How can a binder grip a patch of helices where oily side chains lie among charged ones? The bacterial ribonuclease VapC poses this problem: phenylalanines, valines and leucines offer surface to bury, while neighbouring lysine, arginine and glutamate residues need water or a polar partner.

The target sequence is: MILVDTSAWIDFFRGRRPLAEMVQQSLEANQVAICGPVMTEILRGFKSEKERNVVLPLLEGCRFLSQPDRLWEDAGNCGFHLRRIGKTVKTLDLLIACYAMAHSATILTSDGDFALMKKAGLDIGILP

The starting binder is a nanobody: QVQLVETGGGLVQAGGSLRLSCAASGNTSRVLMMGWFRQAPGKQRELVAAIYFRTVTYYADSVKGRFTISRDNTKGSVYLQMNSLKPEDTAVYYCAAFFFREDEGLVAYWGRGTQVTVSS

Numbering runs sequentially along each chain, without an antibody scheme. Every structure and binding outcome here comes from computation, not experiment. Each variant is made from the baseline, the best design so far.

Take first L32→F/Y52→I/F53→L. In the binder's CDR1 loop, L32 grazes target V54. In CDR2, Y52 hydrogen-bonds to the backbone of target V54 and rests against V54 and L58, while F53 meets target F12 and Q24. Does the binder attach better after these replacements? No, it is predicted to attach far less well. No reliable bound arrangement emerges, and the loss cannot be assigned to any one replacement.

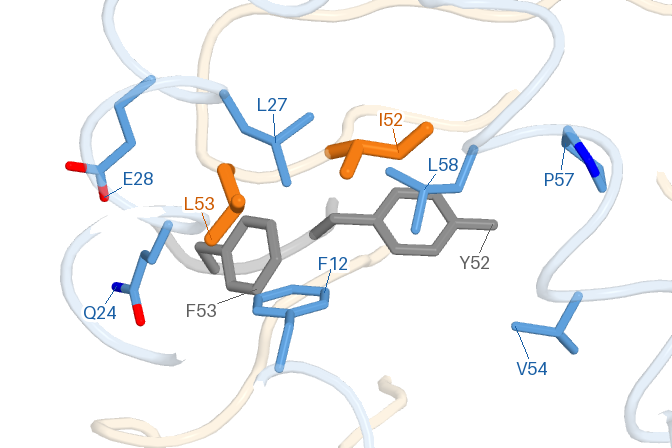
F53→L and Y52→I near target F12, Q24, V54 and L58, with old side chains gray, new ones orange and target residues blue. The close-ups each come from a single predicted structure, whose polar contacts are dashed; only those that persist from model to model count as bonds in the text.

In CDR2, T55→M replaces a threonine that only brushes target E28. Which binds more tightly, variant or baseline? The baseline, by a large predicted margin. The variant's placement is uncertain, but a long, nonpolar methionine may be ill suited to a spot beside a carboxylate.

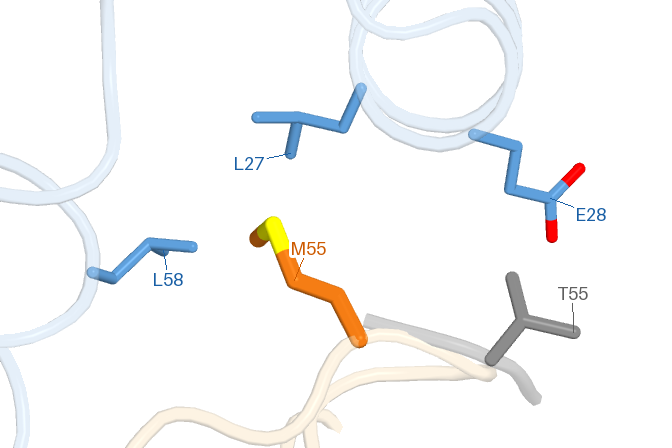
T55→M with target L27, E28 and L58.

The binder's F98, in CDR3, lies against target V54. Is binding enhanced by F98→M? No, predicted binding is diminished. The new contacts cannot be read with confidence. Methionine is still hydrophobic, so the broad, rigid shape of the ring may be what is missed.

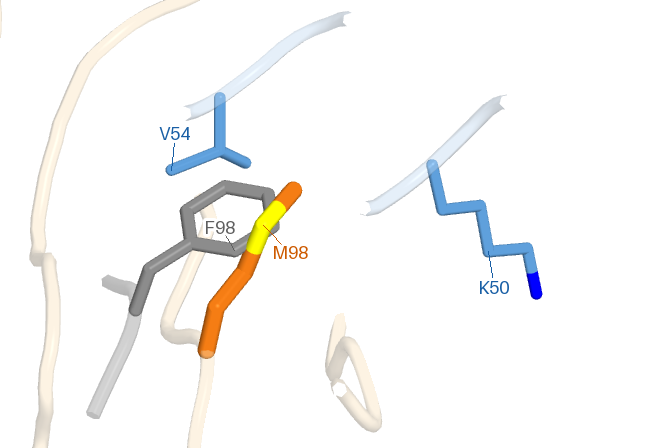
F98→M with target K50 and V54.

M33→F/Y52→R/F98→I changes a residue in each binding loop, all of them touching target V54. Does this nanobody attach better? No, it is expected to attach less well, and it has no dependable position on the target. Reshaping so much around one valine while adding a charge plausibly spoils the fit, though the individual effects cannot be separated.

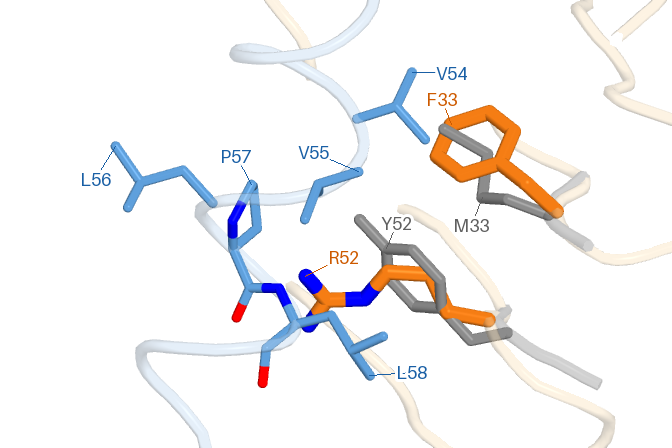
Y52→R and M33→F, laid onto the baseline's pose, with target V54, P57 and L58.

The binder's R54, in CDR2, makes only glancing contact with target Q24. Compare R54→W with the baseline: which holds more tightly? The baseline does, in the prediction. The variant's contacts remain unresolved. A bulky indole may fit this polar edge less comfortably than a flexible, charged arginine.

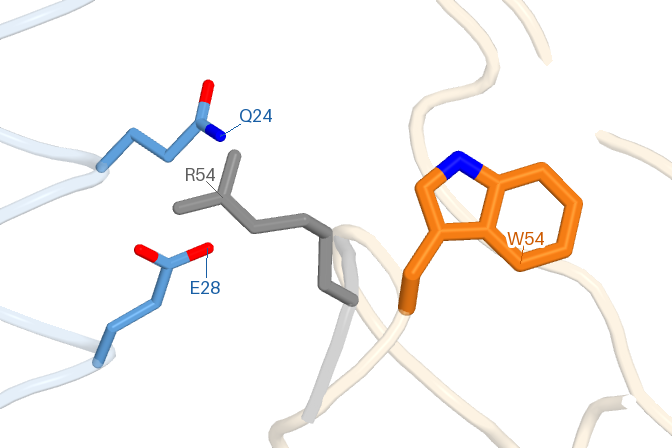
R54→W, overlaid on the baseline's pose, with target Q24 and E28.

Y52→M alone replaces the tyrosine that touches target V54 and L58 and bonds to the V54 backbone. Does it enhance binding? No, computed binding is greatly diminished, with no trustworthy pose. Methionine offers nonpolar surface but neither a ring nor a hydroxyl, suggesting that oiliness is not enough here.

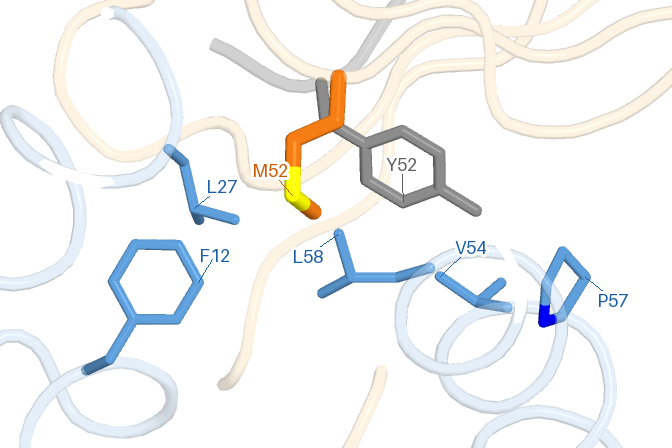
Y52→M with target V54, P57 and L58.

Y52→K puts an amine in place of that same backbone-bonding tyrosine. Does the binder now attach better than the baseline? No, it is modelled as attaching less well, and where it sits is unclear. Lysine can donate a hydrogen bond, but it probably cannot reproduce a flat ring that holds its donor in place among hydrophobic neighbours.

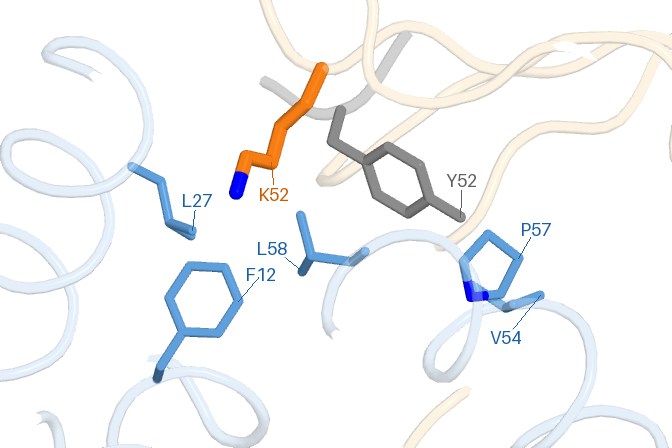
Y52→K, laid onto the baseline's pose, with target V54, P57 and L58.

Now consider Y52→L/F53→Y/F100→Y. Binder Y52 contacts target V54 and L58, F53 contacts target F12 and Q24, and F100 in CDR3 leans on target F13 and R14. Which binds more tightly, this variant or the baseline? The prediction favors the baseline and gives the variant no settled pose. Losing Y52 could be enough to explain this, so the added hydroxyls cannot be judged separately.

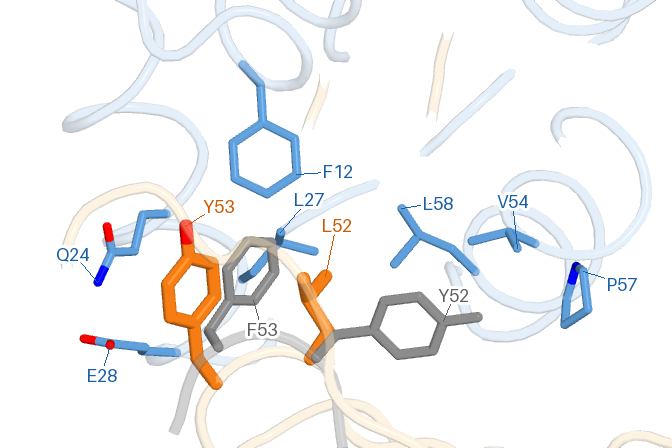
F53→Y and Y52→L with target F12, Q24, V54 and L58.

M33→L/R54→N/E102→D alters a methionine resting on target V54, an arginine skimming target Q24 and a CDR3 glutamate just reaching target R14. Is binding enhanced? No, it is predicted to be diminished. Each new side chain has a shorter reach, which may matter, but there are no reliable contacts to explain the result.

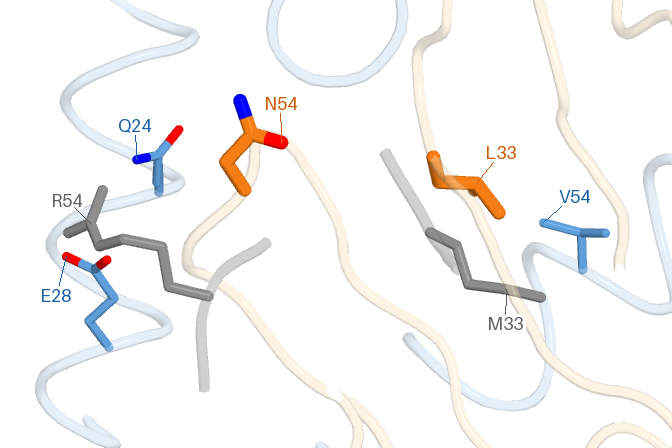
M33→L and R54→N with target Q24, E28 and V54.

In L32→V/Y52→R/V56→M, the old leucine grazes target V54, the tyrosine bonds to that residue's backbone, and the CDR2 valine sits against target L27. Does the binder attach better afterward? No, it is expected to attach far less well, and it cannot be placed with confidence. This agrees with the other losses of Y52, although the accompanying replacements may contribute.

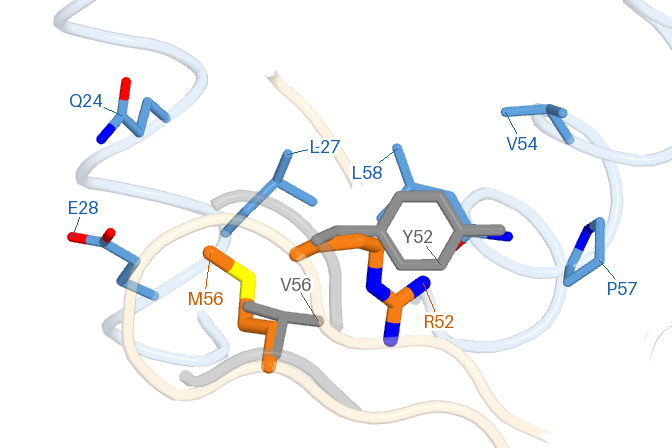
Y52→R and V56→M, overlaid on the baseline's pose, with target L27, V54 and L58.

T55→S removes a methyl group from the binder threonine that brushes target E28. Which version binds more tightly? Neither; they look about equivalent in the prediction. Serine makes no steady contact, and the pose shifts: binder R30 gains a salt bridge to target E21, F53 reaches target E28 and F100 reaches target F12, while V56 leaves target L27. These changes may roughly cancel, and the starting design remains the baseline.

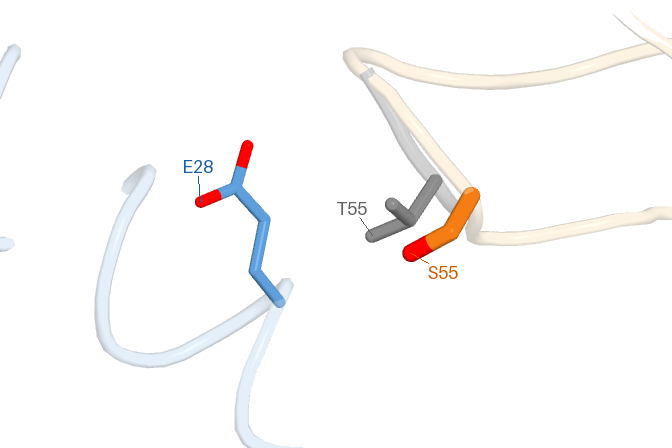
T55→S with target E28.

The binder's L106, in CDR3, nestles against target E51 and V54. Is binding enhanced by L106→N? No, modelled binding is diminished, and no clear pose is found. Asparagine is similar in size but polar, so it probably makes a poorer cover for the valine and the glutamate's carbon stem.

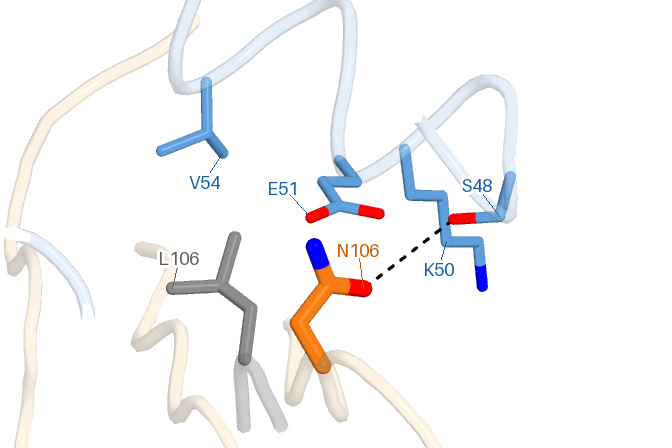
L106→N with target K50, E51 and V54.

F98→E exchanges the ring lying on target V54 for an acid, with target K50 nearby. Does the binder attach better? No, it is predicted to attach far less well. Its contacts are uncertain, but a likely reason is that it loses the ring, as with methionine, and also brings a charge against nonpolar surface.

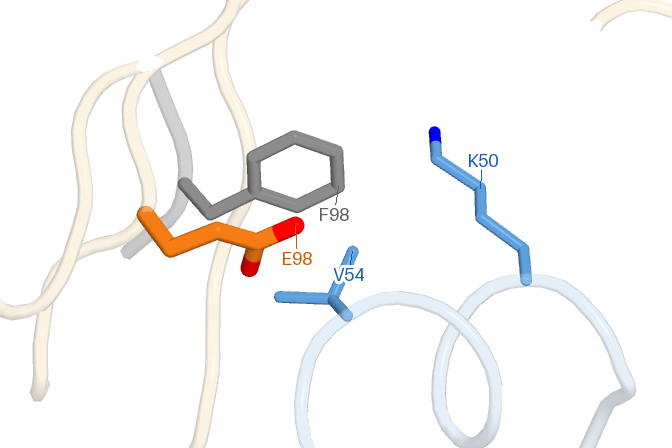
F98→E with target K50 and V54.

A108→D places an acid farther along CDR3, where alanine has no lasting contact with the target. Which binds more tightly, variant or baseline? The variant does, according to the prediction. D108 lies against target K50 and forms a salt bridge with it, apparently adding an attraction without sacrificing existing packing. This variant becomes the baseline.

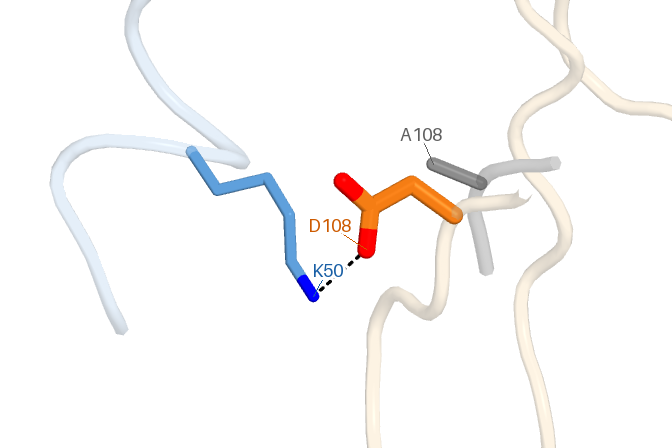
A108→D with target K50.

In this baseline, binder L32 rests on target F13. Is binding enhanced by L32→F? Yes, predicted binding is enhanced. The ring reaches target F12, V54, V55 and L58, although binder Y52 gives up its packing against V54. The larger side chain seems to fill a hydrophobic space between helices. Its earlier pairing with Y52→I/F53→L shows how a combined result can hide a replacement that helps in another setting. F32 is carried forward with D108.

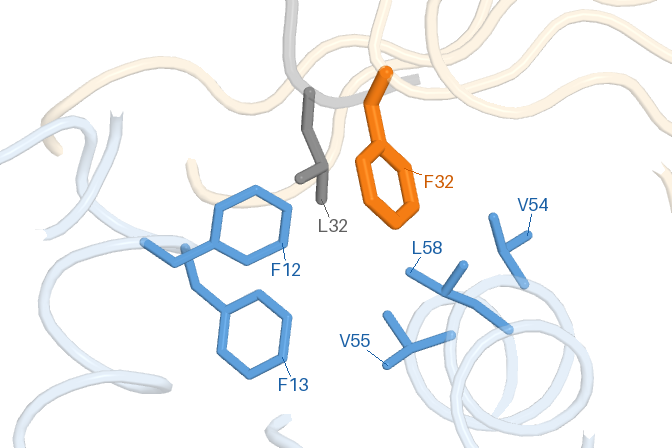
L32→F with target F12, F13, V54, V55 and L58.

Binder V56 now lies against target E28. After V56→N, does the nanobody attach better? No, it is computed to attach less well, so valine stays. Asparagine does form a hydrogen bond to the backbone of target L27, but that may not repay the lost packing and the cost of stripping water from an amide.

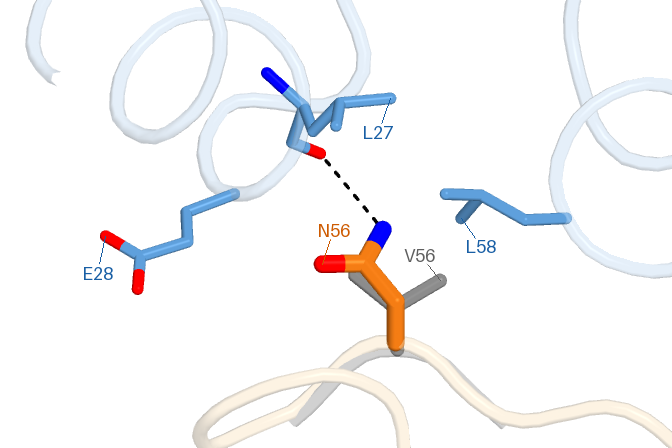
V56→N with target L27, E28 and L58.

F53→G/T55→S/V107→T removes a ring touching target F12, Q24 and L27, trims the threonine grazing target E28, and changes a CDR3 valine that skims target K50. Which binds more tightly, variant or baseline? The variant is predicted to, and all its replacements are kept. G53 scarcely meets target Q24, S55 hydrogen-bonds to target E28, and T107 has no steady contact. Elsewhere, binder R54 settles against target Q24, and L106 gains a backbone hydrogen bond to target E51. Removing the ring may let CDR2 sit differently, but no single replacement earns the credit; T55→S alone makes little difference in the starting design.

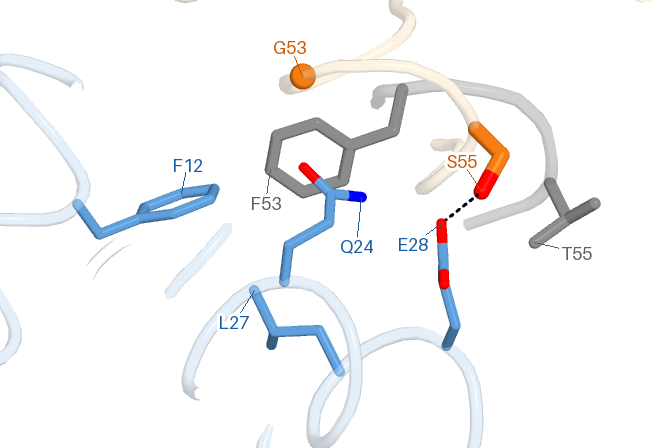
F53→G and T55→S with target F12, Q24, L27 and E28.

The best design overall carries L32→F/F53→G/T55→S/V107→T/A108→D. It is predicted to bind far better than the start, with a confidently modelled interface.

Its sequence is: QVQLVETGGGLVQAGGSLRLSCAASGNTSRVFMMGWFRQAPGKQRELVAAIYGRSVTYYADSVKGRFTISRDNTKGSVYLQMNSLKPEDTAVYYCAAFFFREDEGLTDYWGRGTQVTVSS

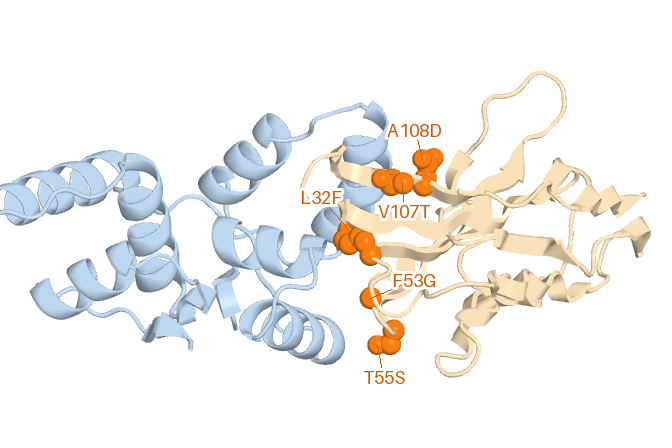
The whole final complex, with the target pale blue, the binder pale orange and side chains that differ from the start as orange spheres.

What, then, does this target want? The predictions favor a hydrophobic, largely aromatic core around target V54. On the binder, that means phenylalanine at 32 to span the nonpolar patch, tyrosine at 52 to pair ring packing with a hydrogen bond to the backbone, phenylalanine at 98 and leucine at 106. Binder M33 also covers target V54, Y58 covers target P57, and F100 covers target F13, R14, E51 and V55, though none of these is tested alone.

Around the rim, the predictions favor complementary polar groups: an acid at binder position 108 for target K50, and arginine at 54, which ends up forming salt bridges with target E21 and E28. Glycine at 53, a serine at 55 that bonds to target E28, and threonine at 107 are favored as a set. Binder position 56 suits a compact, nonpolar valine beside target L27.

The predictions argue against replacing binder Y52, giving up the ring at 98, putting bulky nonpolar groups at 54 or 55, and trading packing at 56 or 106 for an amide. They favor charge where it meets a partner at the edge and leaves the oily centre covered.